Edits to a minibinder against a HicA family toxin

The target, a HicA family toxin from a bacterial type II toxin-antitoxin system: MATLKIRDINKALLKKGFFSQESDHTFFYLFVNGQKTSIWTKYSHGEKEIGNPLIAQMASQTKLEKDQFMDLIRCPLSKEKYIDILKNNGHIK

The starting design, a 67-residue minibinder: QEEEISFDELVKLLKKQAGYDEKRARKAVNILKKEGVDLEAVIYALKKYSGKKAANIIDFILRNLDD

In silico complex, binder last:
Amino acid sequence: MATLKIRDINKALLKKGFFSQESDHTFFYLFVNGQKTSIWTKYSHGEKEIGNPLIAQMASQTKLEKDQFMDLIRCPLSKEKYIDILKNNGHIK
Amino acid sequence: QEEEISFDELVKLLKKQAGYDEKRARKAVNILKKEGVDLEAVIYALKKYSGKKAANIIDFILRNLDD
């Protein structure tokens, strides 16, 4: 049973190239070298922690395996390595 | 390069697009640079949005970085 605190998600994504926008949901959009990519994720307002279903959804939206997404949030997956993964998988140039 | 341009440009954009005064804008830029936020993404967002929407975006970022 894995959980992530929303606070940790926010901090990690903001440090690793994502721009956030609050509306009916909290959205994150990935920018690389000042250019918006097709990579994004979101979660619903009012969450303090998320569990496996939403973790899997956010991992898919960020084009990562679940354990890679956990590493993105928990720090070992750096911004640079994340960008490399996306380039190698063809999701960004 | 992006550090110098980003500081001055971010201050101006925060004032213009998010309605920050000079003191608040400078404090915000210091936090964004200290915490390692992707300043190019912030610049892009501030060029796209204005008013309360822009302010809410930046306030969210700062709130989650400024413990």
């Amino acid at each position: 049973m894995a959980t992530l605190k929303i606070r940790d998600i926010n901090k990690a994504l903001l440090k690793k190239g994502f721009f956030s926008q609050e509306s009916d949901h909290t959205f994150f959009y990935l920018f690389v070298n000042g250019q918006k990519t097709s990579i994004w994720t979101k979660y619903s307002h009012g969450e303090k922690e998320i569990g496996n279903p939403l973790i899997a959804q956010m991992a898919s939206q960020t084009k990562l395996e679940k354990d890679q997404f956990m590493d993105l949030i928990r720090c070992p997956l750096s911004k640079e390595k994340y960008i490399d993964i996306l380039k190698n998988n063809g999701h960004i140039k | 390069q992006e550090e110098e341009i980003s500081f001055d440009e971010l201050v101006k954009l925060l004032k213009k697009q998010a309605g920050y005064d000079e003191k608040r804008a400078r404090k915000a830029v210091n936090i964004l640079k200290k915490e390692g936020v992707d300043l190019e993404a912030v610049i892009y967002a501030l060029k796209k949005y204005s008013g309360k929407k822009a302010a809410n975006i930046i306030d969210f970022i700062l709130r989650n970085l400024d413990d």

The site on the target spans a helix carrying R7, N10, K11, L14 and K15, strands carrying F19, S20, Q21, E22, T26 and F28, and loop residues G17, F31, G34 and K36, with K79 contributed by another helix. It thus mixes positive charges with hydrophobic and polar surface. The binder meets it mainly through helices 3 and 4 and the adjoining loops.

None of these binders has been made or tested; all structures and binding effects are predictions. Each variant is built on the parent sequence, meaning the best design up to that point. Below, target residues are labelled as such, and all others belong to the binder.

Variant 1. K53L+F60R edits helix 4, where K53 grazes target Q21 and F60 lies against target N10, S20, E22, T26 and F28. The prediction places the pair below the parent sequence. The variant finds no reliable binding position. Trading a broadly packed aromatic ring for a charge near a basic helix is a plausible cause, though K53L may contribute.

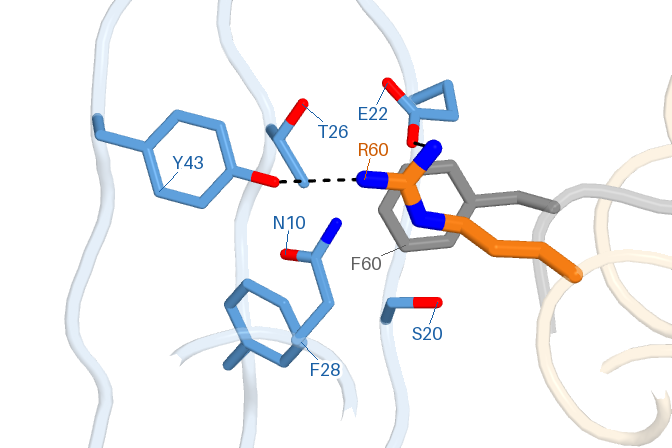
F60R beside target N10, S20, E22, T26 and F28, with the old side chain gray, the new one orange and target residues blue. Here and below, any dashes link polar atoms that lie close in one sampled model; the text follows the consensus of the predictions, so the two can differ.

Variant 2. E35R reverses the charge of a helix 2 residue that forms a salt bridge with target K15. With it in place, the target is predicted to be engaged less well than by the parent sequence. The new contacts are uncertain, but the likely reason is that attraction to the lysine turns into repulsion.

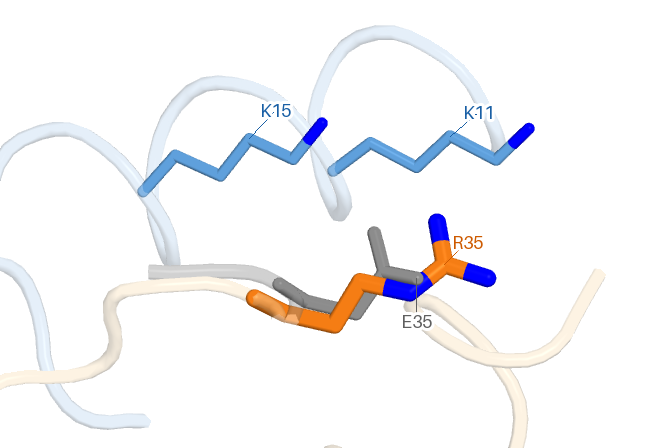
E35R with target K11 and K15.

Variant 3. V37Q+E40Q+A41F alters loop residue V37, which just reaches target L14, and helix 3 residues E40 and A41, which rest on target G34 and F31 respectively. This combination tends to worsen modelled binding. No dependable arrangement of the complex emerges. Phenylalanine may be too large for the space alanine occupies, although the three edits cannot be separated.

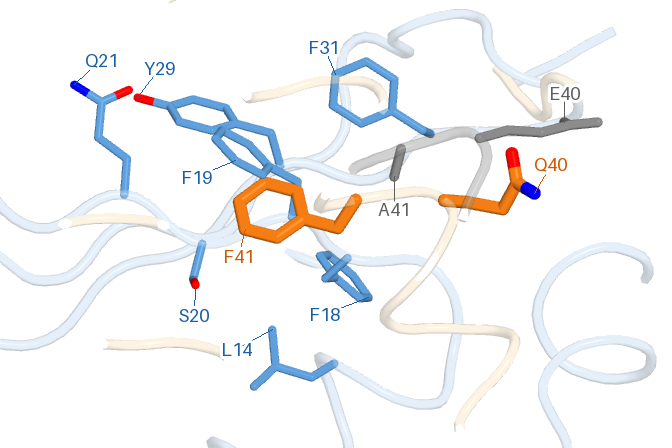
A41F and E40Q laid onto the earlier design's pose, near target L14, F19, Y29 and F31.

Variant 4. E35L+E40D+Y44R replaces the salt bridge partner of target K15 and the helix 3 residues lying against target G34 and F31. As far as predicted binding goes, the set is detrimental. The binder cannot be placed with confidence. Losing both a charge pair and an aromatic contact could account for this, and the starting design remains the parent sequence.

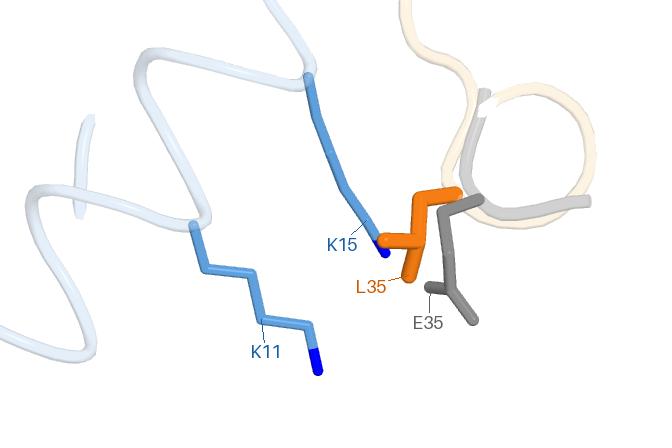
E35L laid onto the earlier design's pose, with target K11 and K15.

Variant 5. V37A+A45G shrinks two side chains: V37, at the edge of target L14, and A45 in helix 3, which sits against target F19. With the binder so modified, its predicted affinity rises. A37 and G45 only brush those same residues, while D38 gains a backbone-to-backbone hydrogen bond with target L14 and L65 gains contact with target K15. Less bulk may let the binder settle closer. Both edits are carried forward.

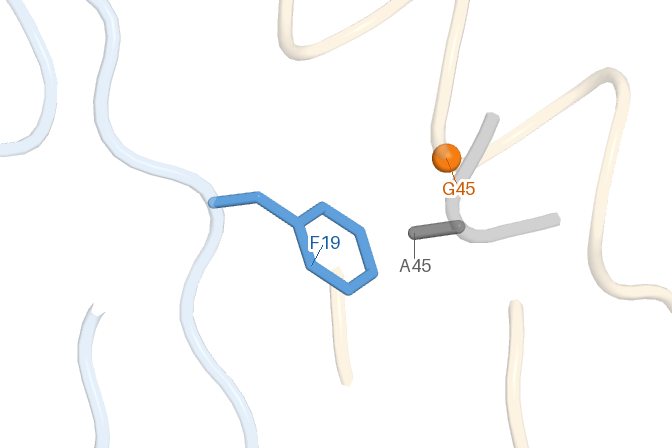
A45G beside target F19.

Variant 6. In E3Y+Y49L+N64Y, E3 of helix 1 starts with no lasting target contact. Loop residue Y49 lies on target F19 and hydrogen bonds to target Q21 in the starting design, and N64 of helix 4 packs against and hydrogen bonds to target N10. The calculation puts the variant far below the parent sequence. Its position on the target is unresolved, so the loss of these polar contacts is only a possible explanation.

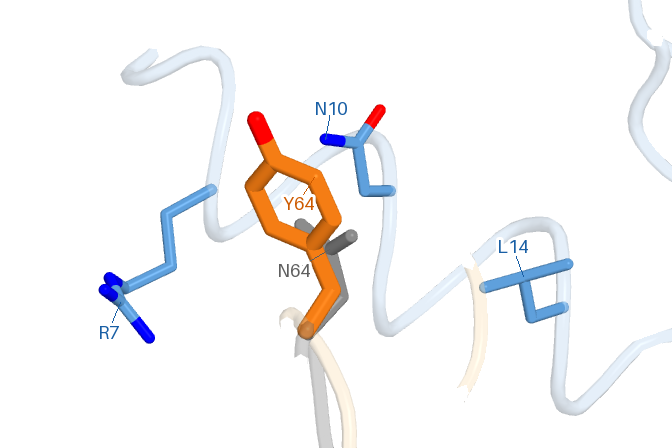
N64Y with target R7, N10 and L14.

Variant 7. L65R+D66S changes the end of helix 4, where L65 leans on target K11 and K15, and the following loop, where D66 has a backbone hydrogen bond to target R7. With these edits, modelled engagement is far worse than for the parent sequence. There is no trustworthy complex to inspect, but an arginine set between two target lysines would probably be repelled.

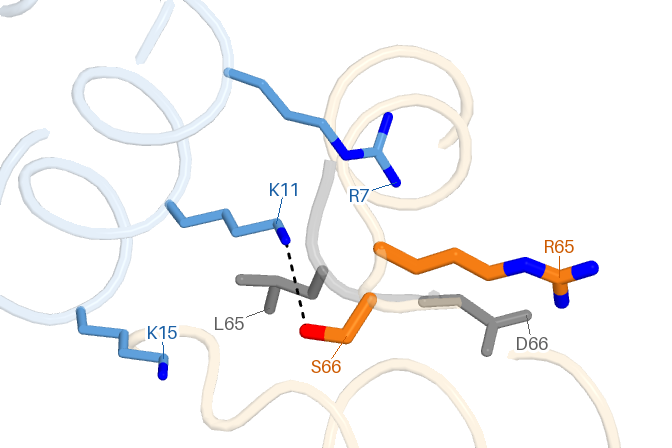
L65R and D66S with target R7, K11 and K15.

Variant 8. D38S+F60S puts serine at two well-connected positions. Loop residue D38 hydrogen bonds to the backbone of target L14 and G17, contacts target K15 and pairs with target K79, while F60 covers target N10, L14, S20, E22, T26 and F28. The pair tends to leave predicted binding about where it was. S38 rests on target G17, and S60 hydrogen bonds to target E22. Elsewhere, E35 gains a salt bridge to target K15 and I61 reaches target F19, while L65 leaves target K11. The gains may offset the losses, and the parent sequence is kept.

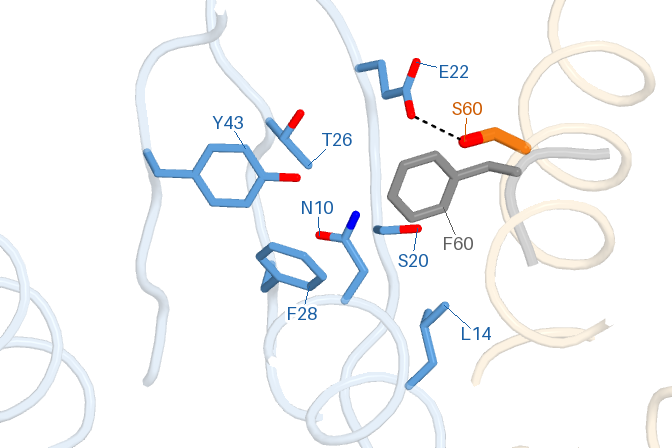
F60S among target N10, L14, S20, E22, T26 and F28.

Variant 9. A37L+F60M enlarges the loop residue that skims target L14 and swaps the ring spanning the target's helix and strands for a flexible side chain. For computed binding, this is strongly detrimental. No convincing docked arrangement results. Since variant 8 tolerates losing the ring, crowding at position 37 is a reasonable suspect, though methionine is not cleared.

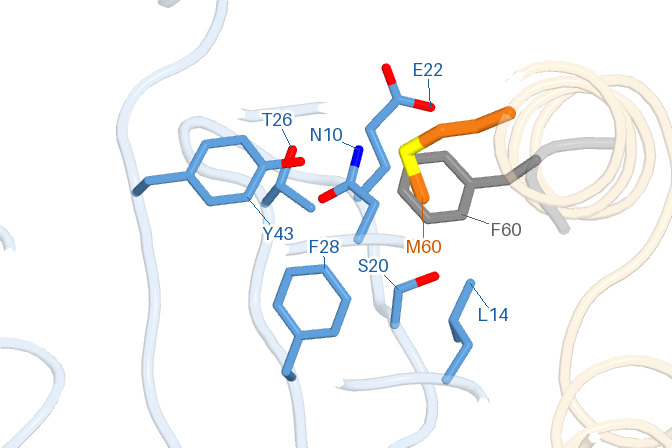
F60M among target N10, L14, S20, E22, T26 and F28.

Variant 10. G45A+F60S restores a methyl group where G45 lightly meets target F19, and again removes the ring from the patch around target F28. Through these edits, expected affinity falls sharply. The contacts cannot be assigned reliably. Variant 8 also carries F60S, so the difference lies at positions 38 and 45: alanine may hold helix 3 away from target F19, or D38S may be needed to accommodate S60.

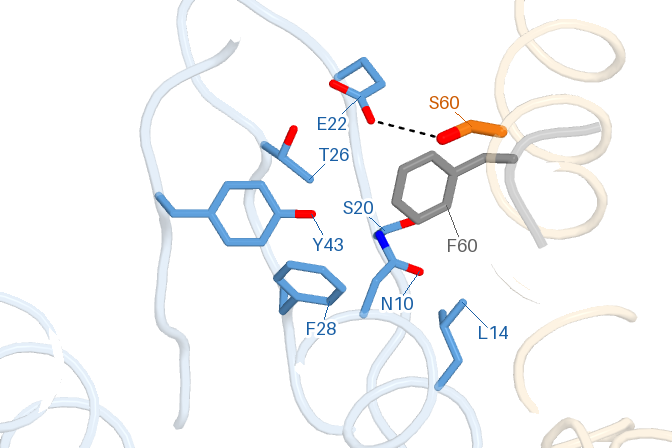
F60S with target N10, L14, S20, E22, T26, F28 and Y43.

Variant 11. V29A+V42I+D67Q changes valines in helices 2 and 3, neither in steady contact with the target, and the terminal D67, which forms salt bridges with target R7 and K11. The prediction ranks this variant far above the parent sequence. A29 stays out of contact, I42 just reaches target F19, and Q67 grazes target K11. Y44 gains contact with target G34, and F60 loses it with target L14. These contacts do not explain so large a gain; altered packing within the binder is one possibility. All three edits are carried forward.

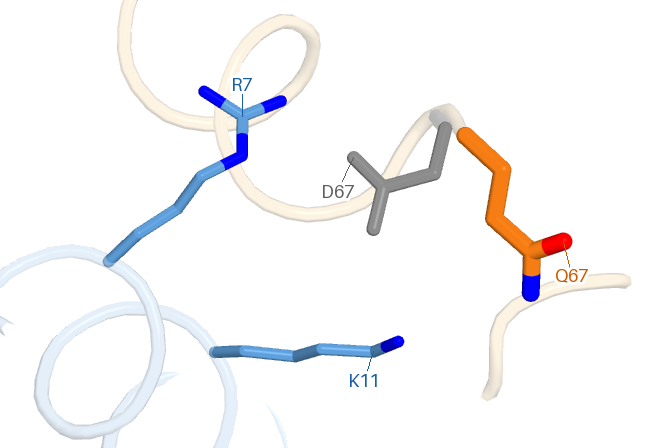
D67Q with target R7 and K11.

Variant 12. I57A shortens a helix 4 side chain that presses on target F19. With alanine in place, the target is predicted to be engaged better than by the parent sequence. A57 still meets target F19, while D38 picks up target K15, K48 picks up target K36, and K53 gains a backbone hydrogen bond to target Q21. The smaller residue probably lets the surrounding surfaces approach each other. I57A joins the parent sequence.

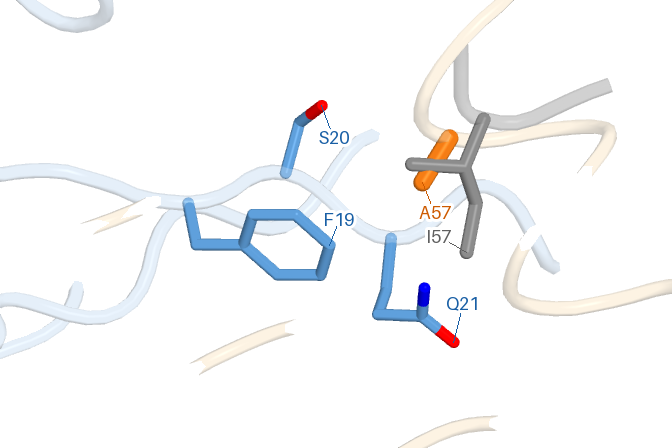
I57A with target F19, S20 and Q21.

Variant 13. E3Y+N64Y puts tyrosine at E3, which is outside the interface, and at N64, the hydrogen bond partner of target N10. Together they tend to worsen modelled binding greatly. Y3 makes no steady contact, and Y64 touches target N10 without the hydrogen bond. The backbone bonds from D38 to target L14 and from K53 to target Q21 disappear, as does the contact of L65 with target K11. The larger ring may push the binder out of register.

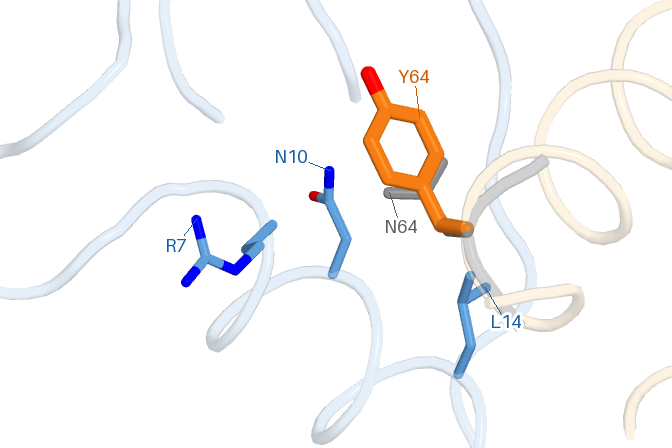
N64Y beside target R7, N10 and L14.

Variant 14. Y44W+N64P enlarges the ring lying on target F31 and G34 and replaces the amide bonded to target N10. In terms of predicted binding, the pair is highly detrimental. W44 keeps the same partners, but P64 gives up target N10 for a backbone hydrogen bond to target R7. E35 gains a salt bridge to target K11, whereas D38 and K53 lose hydrogen bonds to target G17 and Q21, and F60 loses contact with target L14. Proline may distort helix 4, though a cost from tryptophan cannot be excluded.

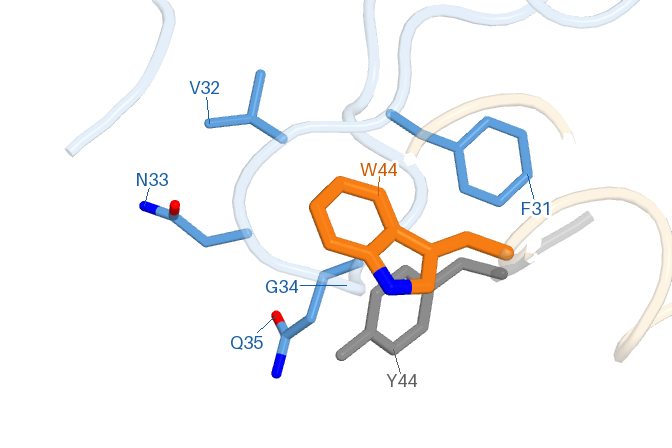
Y44W with target F31, N33 and G34.

Variant 15. E3Y+K48L+N64Y combines the edits of variant 13 with one at K48, which lies along target F31 and K36 from helix 3. With these changes, computed affinity drops steeply from that of the parent sequence. L48 keeps both contacts and Y3 has none. Y64 again touches target N10 without hydrogen bonding, and K53 loses its backbone bond to target Q21. The repeated pattern points toward position 64.

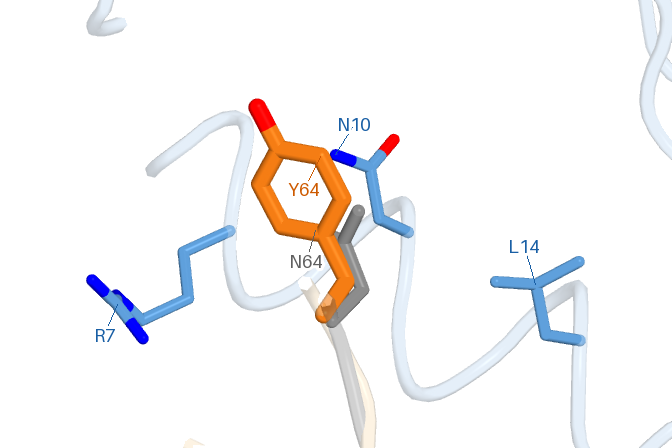
N64Y near target R7, N10 and L14.

Variant 16. K53R keeps the positive charge at a position with a backbone hydrogen bond to target Q21. The calculation places it about level with the parent sequence. R53 retains that bond and adds another to the same residue, perhaps worth little because water competes for it. The edit is not carried forward.

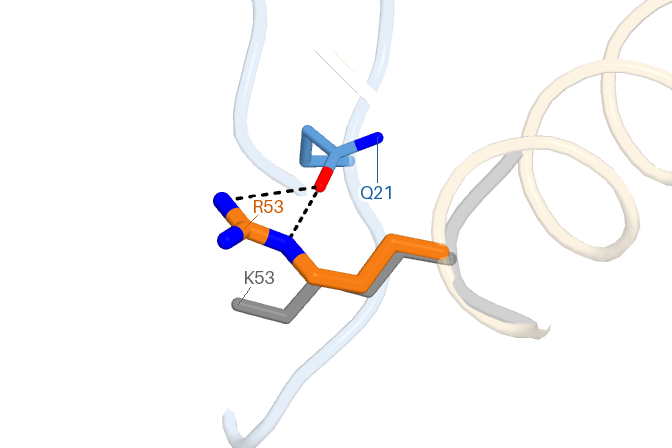
K53R beside target Q21.

Variant 17. E2P+N64Y changes E2 in helix 1, which has no stable target contact, and the asparagine bonded to target N10. With both in place, predicted engagement is far worse than for the parent sequence. P2 remains off the interface, and Y64 lies against target R7 and N10 with no hydrogen bond. N64 is never edited alone, but every variant replacing it fares far worse whatever accompanies it, which suggests that its small polar side chain matters.

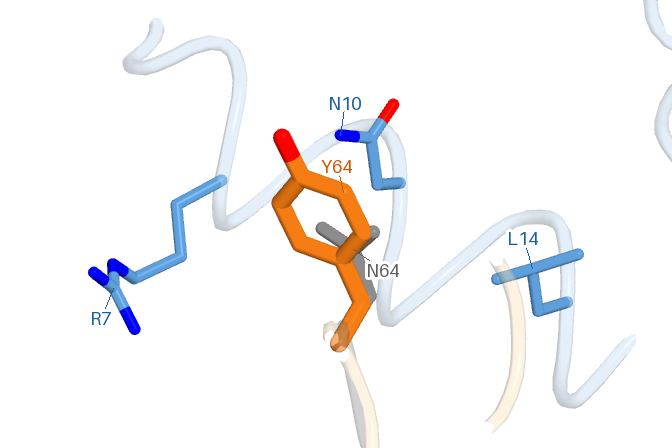
N64Y alongside target R7, N10 and L14.

The best design is variant 12, which carries V29A+V37A+V42I+A45G+I57A+D67Q relative to the start. It is predicted to bind far better than the starting design, and its interface is modelled with confidence.

Its sequence: QEEEISFDELVKLLKKQAGYDEKRARKAANILKKEGADLEAIIYGLKKYSGKKAANAIDFILRNLDQ

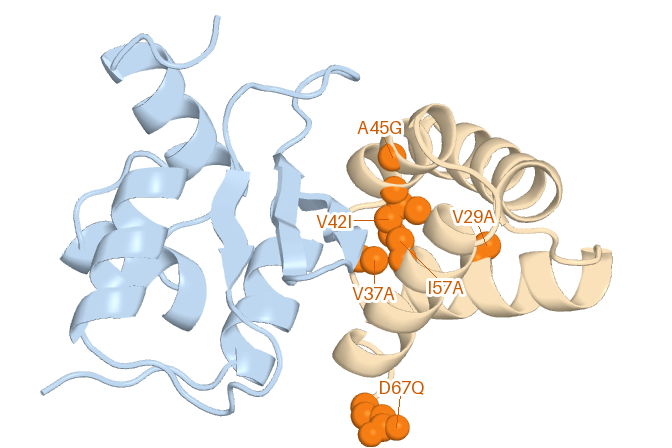
The whole final complex, with the target pale blue, the binder pale orange and side chains that differ from the start as orange spheres.

The predictions favor a binder that fits closely over target L14 and F19, with small residues facing them. Alanine at 57 is supported by an isolated edit, while A37 and G45 are supported as a pair. A29, I42 and Q67 are favored only as a group, and show that the terminal salt bridges can be spared.

Larger side chains carry the packing around this center: Y44 and K48 on target F31, Y49 on target F19 and Q21, I61 on target L14 and F19, and L65 on target K11 and K15. F60 spans the target's helix and strands, and D38 links to the target backbone and target K79, although serines at both positions together are tolerated. Among the polar contacts, the predictions most consistently favor keeping asparagine at 64 for its hydrogen bond to target N10. Either lysine or arginine serves at 53.

The predictions argue against arginine at 35, and probably at 65, where it faces the target's lysines. With the caution due to combined edits, they also disfavor tyrosine or proline at 64 and added bulk at 37, 41 or 45.